# Editing a minibinder against a Nodularia spumigena TIM barrel protein

The covered surface of this TIM barrel protein from Nodularia spumigena included an exposed strand edge, the helix beside it and a partly hydrophobic patch formed largely by residues earlier in the chain. The starting 74-residue minibinder paired its first strand with that edge, rested its second against the helix and laid its first helix over the patch. All structures and binding outcomes here were computed, not measured.

Target sequence: MDRLMTGTKDHNVNLLLDTGHLYYSGVTQDGILDLISTYGSRIKHVHLKNIRQNILDEAKQKQLSFLSAIRSGVFTVPGDEKGIIDFKTILNKLAEVKYKGWLMVEAEQDPSNTKIKPLREPLEYALMARRYLRRVTGL

Starting binder: SAEEELIASMRAQIAAEAAEAKASGVKRYIIMLRPVETKKGEVKWFFKDLDPDKSVEENIAEGEREIRRFMAEN

Each variant was made from, and compared with, the running best, initially the starting binder. All edits were to the binder.

## K27V/R28H/L33E

In the binder's loop, K27 grazed target A107–Q109 and P122, while R28 formed a salt bridge with target E108. On strand 1, L33 packed against target L103 and shared a backbone hydrogen bond with it. Predicted affinity was far lower, and no reliable pose emerged. Putting a carboxylate among hydrophobic side chains was a plausible cause, though the edits were not separated.

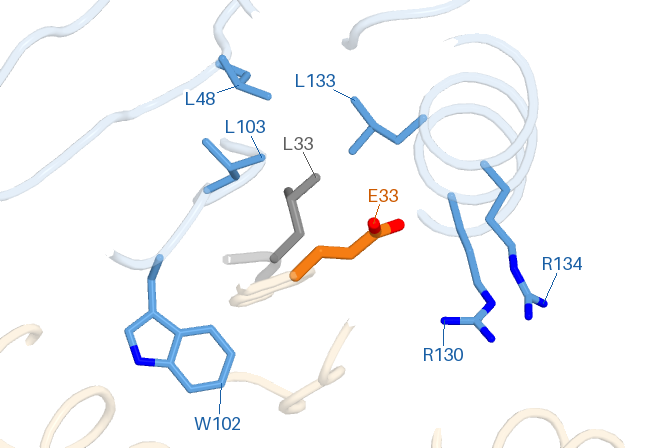
L33E near target L103 and L133, with the old side chain gray, the new one orange and target residues blue. Dashes in these pictures mark polar contacts in a single prediction; the text counts only contacts that most of the models share.

## R11A

R11, on binder helix 1, hydrogen-bonded to the backbone of target N14. Predicted affinity was essentially unchanged, and the starting binder stayed the running best. Alanine made no lasting contact, suggesting that the bond had contributed little.

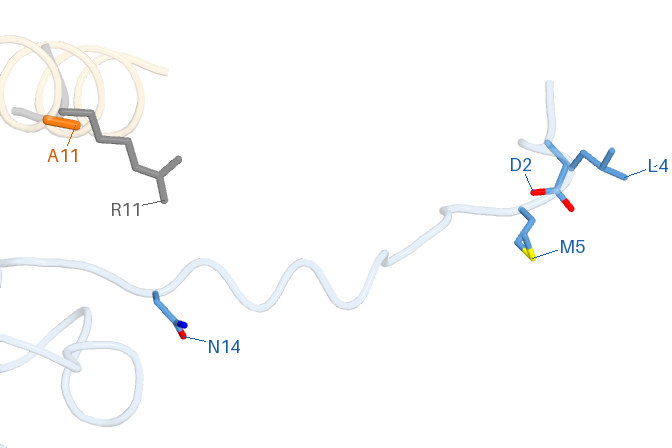
R11A near target M5 and N14.

## I30V/L33M/V56I

On binder strand 1, I30 lay against target M104 and L33 against target L103; V56, on helix 2, only brushed target M104. This variant was a better predicted binder and became the running best. V30 and I56 both packed on target M104, while M33 kept the backbone bond and reached target L91 and L133 as well as L103. Fuller hydrophobic packing probably helped, but no single edit could be credited.

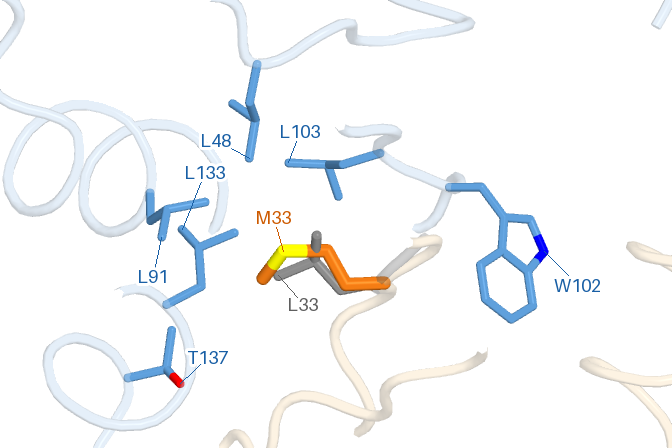
L33M among target L91, L103 and L133.

## K27R

The binder's loop residue K27 had only glancing contact with target A107–Q109 and P122. With arginine there, predicted affinity was lower. Those contacts stayed marginal, and elsewhere binder E17 left target F75 while I31 gained target A129. None of this clearly explained the decline.

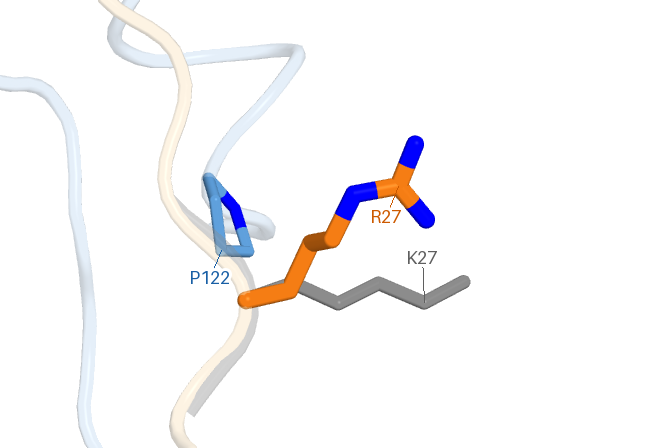
K27R beside target P122.

## L6I/R28M/F47Y

Binder L6, on helix 1, packed on target L22 and V27; R28 now bridged to target E106 and E108; and F47, on strand 2, lay against target L133 and R134. The result was a poorer predicted binder. Y47 added hydrogen bonds to target T137 and the L133 backbone, but I6 lost target L22 and M28 could form no salt bridges. Helix 1 shed other contacts too, so its loosening may have outweighed the new bonds.

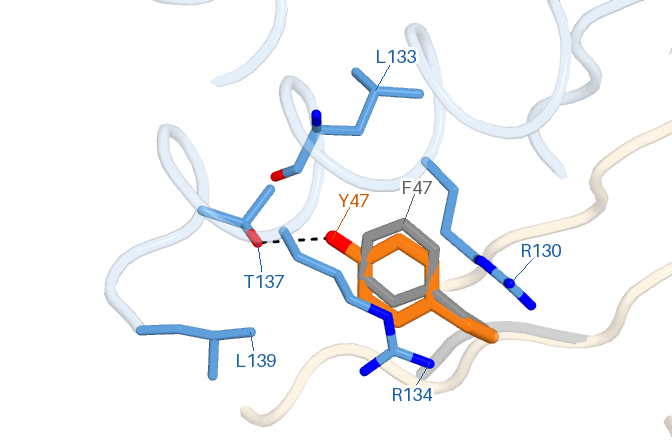
F47Y near target L133, R134 and T137.

## E17S/Y29R/I31F

E17, on binder helix 1, formed a salt bridge with target K49 and touched target H21, I70 and F75, but sat near the acidic target D18 and E108. On strand 1, Y29 covered target P122, L123 and A126, and I31 touched target R130. Predicted affinity fell sharply. S17 made little contact, F31 spread across target V105, A129, R130 and L133, and R29 packed only on target P122. Both strand positions kept their backbone bonds, so lost aromatic packing at 29 or crowding at 31 may have been responsible.

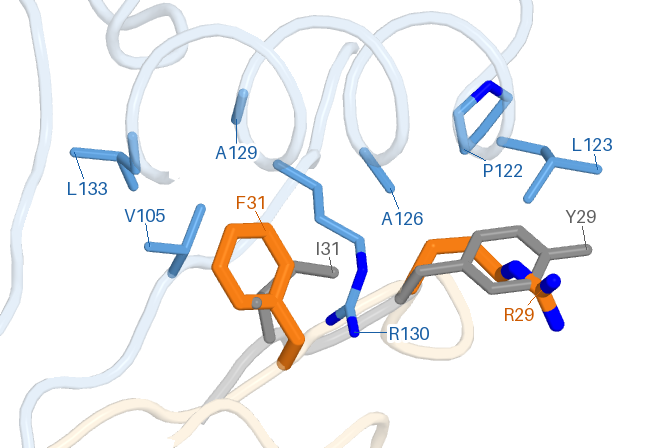
I31F and Y29R near target V105, P122, A126 and R130.

## E3Y/I14L/V30A

On binder helix 1, E3 hydrogen-bonded to target Y39 and I14 packed on target L16, D18 and H21; strand residue V30 touched target M104. This combination was a poorer predicted binder. Y3 bonded to target D34 and packed on target L35, T38 and Y39, while L14 and A30 kept their partners. Alanine's smaller surface, or binder V26 leaving target Q109 and D110, might have accounted for the loss.

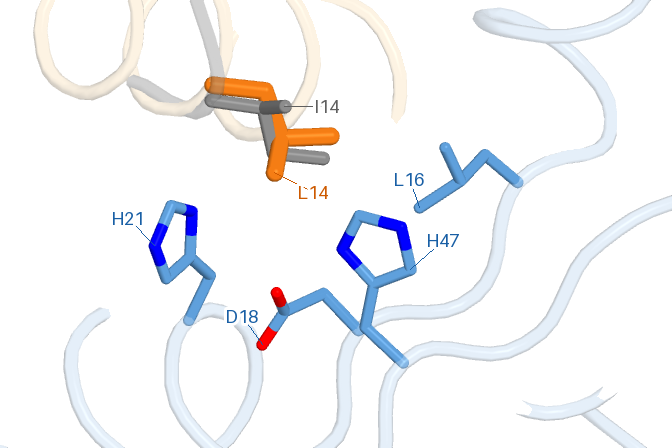
I14L beside target L16, D18 and H21.

## L6V/R28G/M33A

Binder L6 touched target L22 and V27, R28 paired with target E106 and E108, and M33 filled the space among target L91, L103 and L133. Predicted affinity was much lower. V6 lost steady contact, G28 hardly reached the target, and A33 retained only its backbone bond. Shortening all three side chains probably removed too much packing.

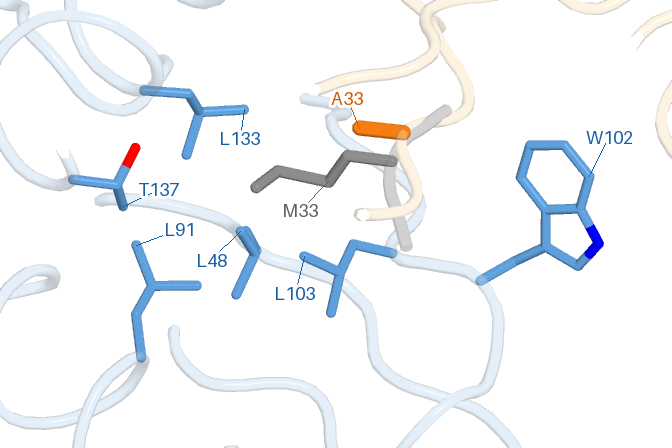
M33A facing target L91, L103 and L133.

## I31E

Binder I31 shared a backbone hydrogen bond with target V105 and packed on target R130. Glutamate made a far poorer predicted binder, even though it kept that bond and added a salt bridge to target R130. The ion pair probably could not repay the cost of stripping water from a carboxylate in this hydrophobic setting.

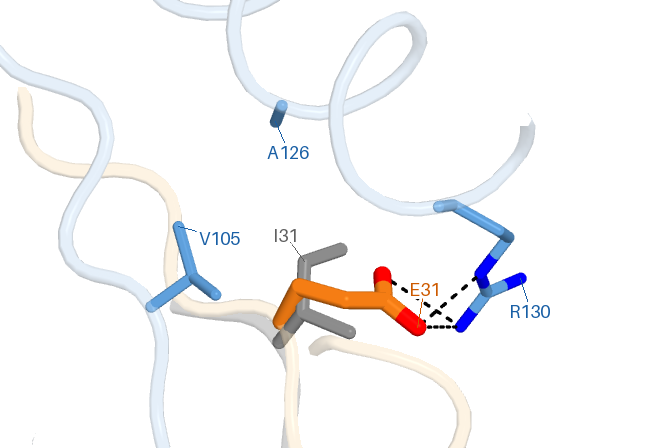
I31E near target V105, A126 and R130.

## R28S

Binder R28 made salt bridges from its loop to target E106 and E108. Serine left predicted affinity about level, and the running best stood. S28 merely packed on target E108, so the bridges appeared dispensable, as solvent-exposed ion pairs often are.

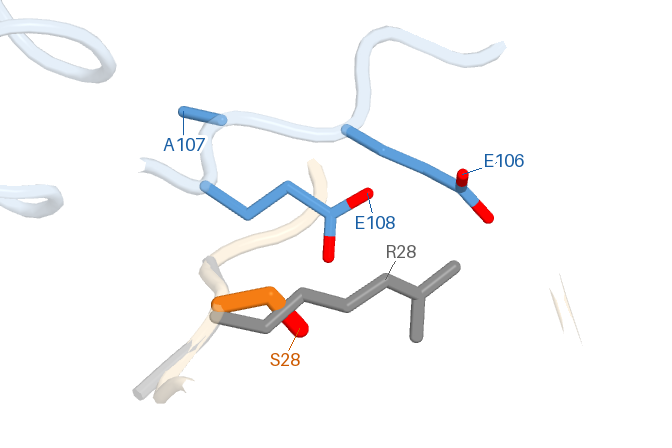
R28S beside target E106 and E108.

## E17S

Binder E17 bridged to target K49, hydrogen-bonded to target H21 and packed on target I70 and F75, while lying close to the like charges of target D18 and E108. On its own, the serine edit gave a far better predicted binder, which became the running best.

The pose shifted, and S17 only skimmed target M104. Binder E3 and L6 left target Y39 and L22; instead, binder L6 and M10 packed on target W102, and S9 hydrogen-bonded to it. Removing the charge may have relieved repulsion and freed helix 1 to settle on the tryptophan. This also implicated the strand edits in the earlier E17S/Y29R/I31F result.

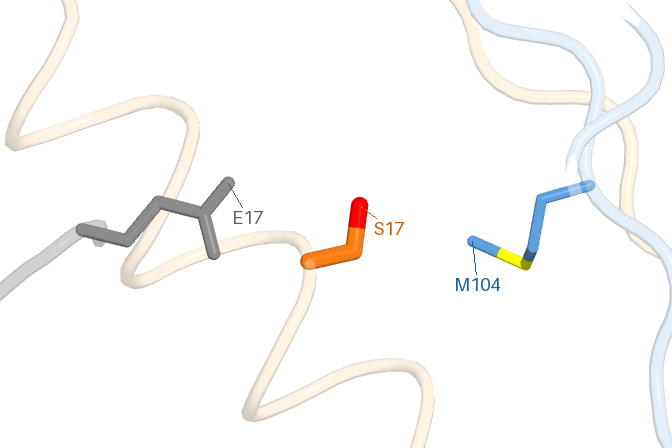
E17S near target M104, with the old binder laid onto the new pose.

## Y29H/W45M/D49E

Binder Y29 covered target P122, L123 and A126. On strand 2, W45 packed on target L103 and T137, and D49 formed a salt bridge with target R130. Predicted affinity dropped steeply. H29 kept its partners and M45 touched target L103 and L139, but E49 made no steady contact. The pose moved and helix 1 left target W102, perhaps because the strands were less well anchored.

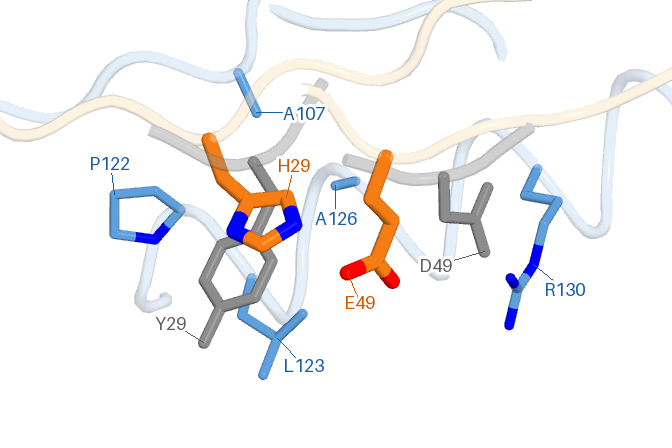
Y29H and D49E near target P122, L123, A126 and R130.

## M10N

M10, on binder helix 1, now packed against target W102. The asparagine variant was a much poorer predicted binder. N10 hydrogen-bonded to the backbone of target L16, and the helix abandoned target W102 for some of its original partners. A flexible, nonpolar side chain seemed necessary to hold it on the indole ring.

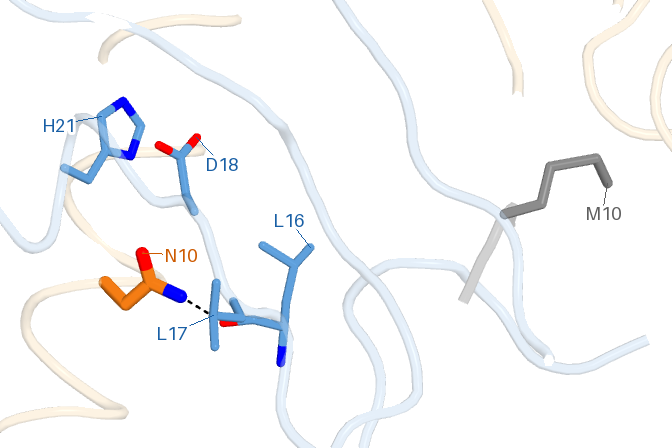
M10N near target L16, D18 and H21, with the old binder laid onto the new pose.

## Y29I/F47W/D49S

Binder Y29 sat on target P122, L123 and A126, F47 on target L133, R134 and L139, and D49 against target R130. Predicted affinity was far lower. In a shifted pose, I29 lost the backbone bond to target A107, W47 traded target L139 for R130, and S49 lost contact. Helix 1 also left target W102, suggesting that the edits together had upset the whole docking arrangement.

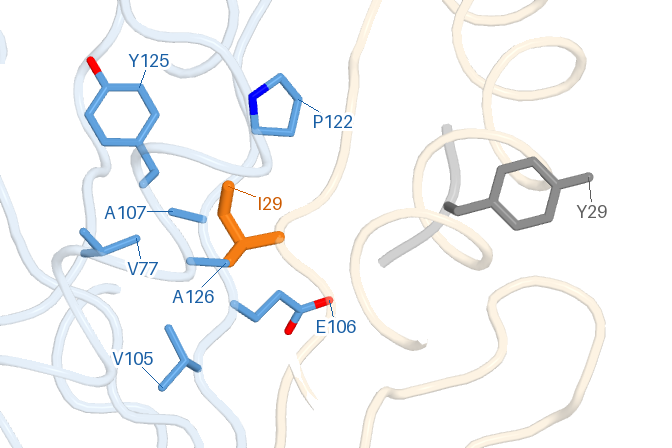
Y29I near target V77, P122, Y125 and A126, with the old binder laid onto the new pose.

## I31L/M32R/M33L

Along binder strand 1, I31 packed on target V105, M32 on target W102 and M104, and M33 on target L103 and L133. Together the edits gave a poorer predicted binder. L31 turned toward target A129 and R130, while R32 and L33 kept the same partners. A charge against the nonpolar pair at position 32 was one possible cost, though the contacts did not settle it.

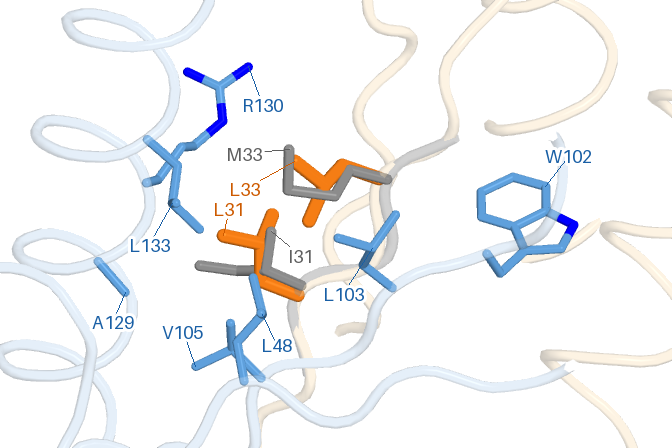
M33L and I31L near target L103, V105, A129 and L133.

## I31L

Binder I31 both packed on target V105 and bonded to its backbone. With leucine alone, predicted affinity held roughly steady, and the running best was retained. L31 kept the bond and packed on target R130. A similar aliphatic side chain thus seemed acceptable, pointing to M32R, M33L or the combination for the preceding loss.

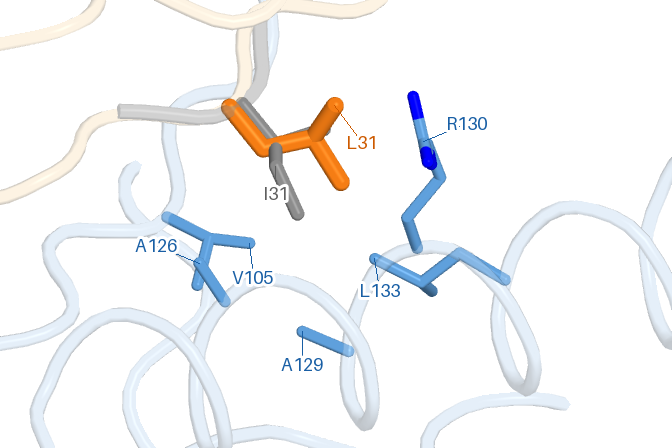
I31L near target V105 and R130.

## L6S/R34D/D49E

Binder L6 packed on target W102. R34, on strand 1, lay over target G101 and W102 and bonded to the target K100 backbone, while D49 paired with target R130. The variant was a far poorer predicted binder. E49 preserved the salt bridge this time, but S6 replaced packing with hydrogen bonds and D34 touched only target W102. Thinner coverage around the tryptophan was the likely problem.

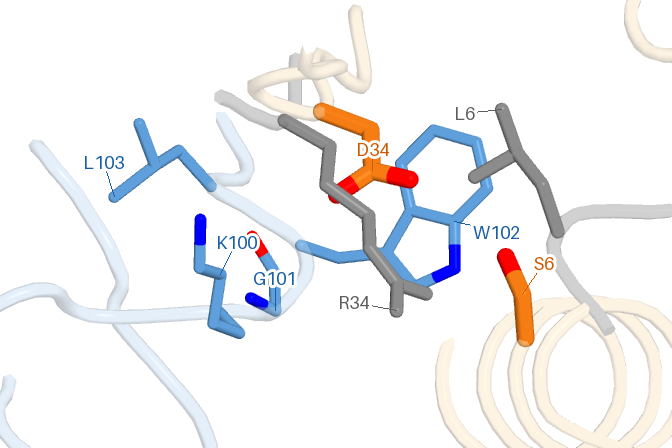
R34D and L6S around target K100, G101 and W102.

## R34G/F46P/D49I

Binder R34 and the strand 2 residue F46 both packed on target W102, and D49 bridged to target R130. Predicted affinity again came out much lower. G34 and P46 scarcely touched the tryptophan, and I49 met target R130 without an ion pair. Beyond the lost contacts, glycine and proline may have destabilized the binder's strands.

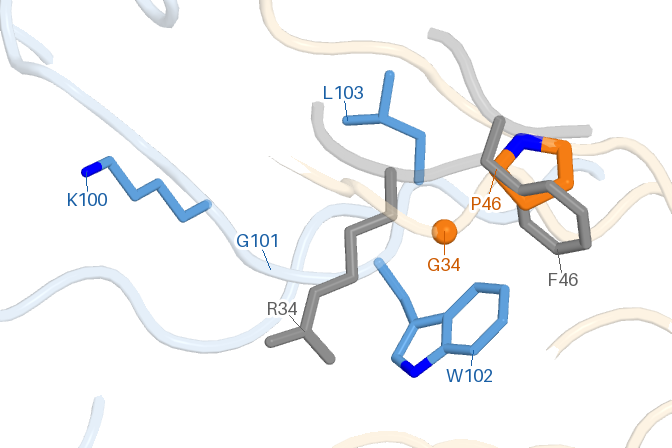
R34G and F46P around target G101 and W102.

## Y29M

Binder Y29 packed on target P122, L123 and A126 and shared a backbone bond with target A107. Methionine produced a far poorer predicted binder. The pose shifted, the bond disappeared and M29 lay against target H47, M104 and E106 instead. The tyrosine ring probably anchored this end of the strand in a way that hydrophobicity alone could not.

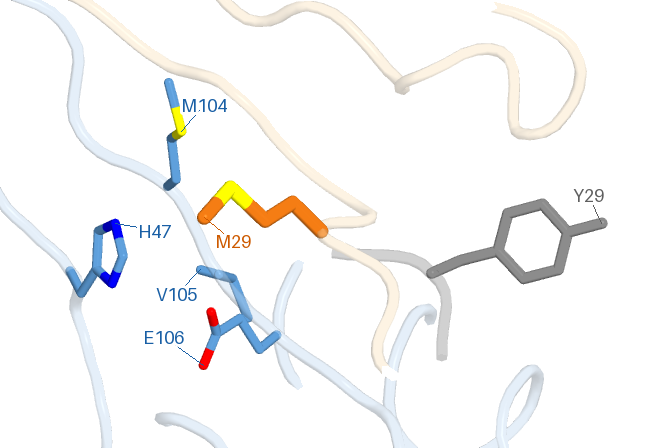
Y29M near target H47, M104 and E106, with the old binder laid onto the new pose.

## The overall best design

The best design carried E17S/I30V/L33M/V56I. It was a far better predicted binder than the start, with a confidently modelled interface.

Final binder: SAEEELIASMRAQIAASAAEAKASGVKRYVIMMRPVETKKGEVKWFFKDLDPDKSIEENIAEGEREIRRFMAEN

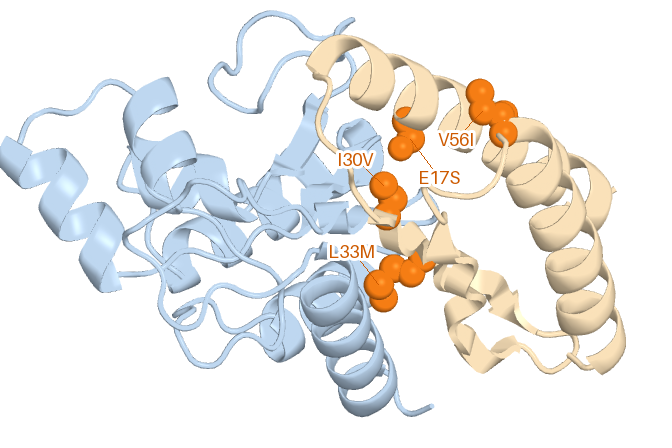
The final complex, with the target pale blue, the binder pale orange and side chains that differ from the start as orange spheres.

## What this target wants from a binder

The predictions favored a strand paired through binder positions 29, 31 and 33 with the backbone of target A107, V105 and L103. Tyrosine suited 29, isoleucine or leucine suited 31, and methionine at 33 reached into the target's leucine cluster. Binder W45, F47 and D49 extended the interface along the target helix, although none was tested alone.

Target W102 formed the other center, surrounded by binder L6, S9, M10, Q13, M32, R34 and F46. The predictions favored nonpolar packing there, especially methionine at 10, together with a small, neutral residue at 17. Binder V30 and M32 covered target M104.

The predictions disfavored acids on the strand's hydrophobic face, replacing Y29 and trimming the side chains around target W102. The polar contacts of binder R11 and R28 appeared expendable in the earlier pose, and new hydrogen bonds or salt bridges generally did not make up for lost hydrophobic packing.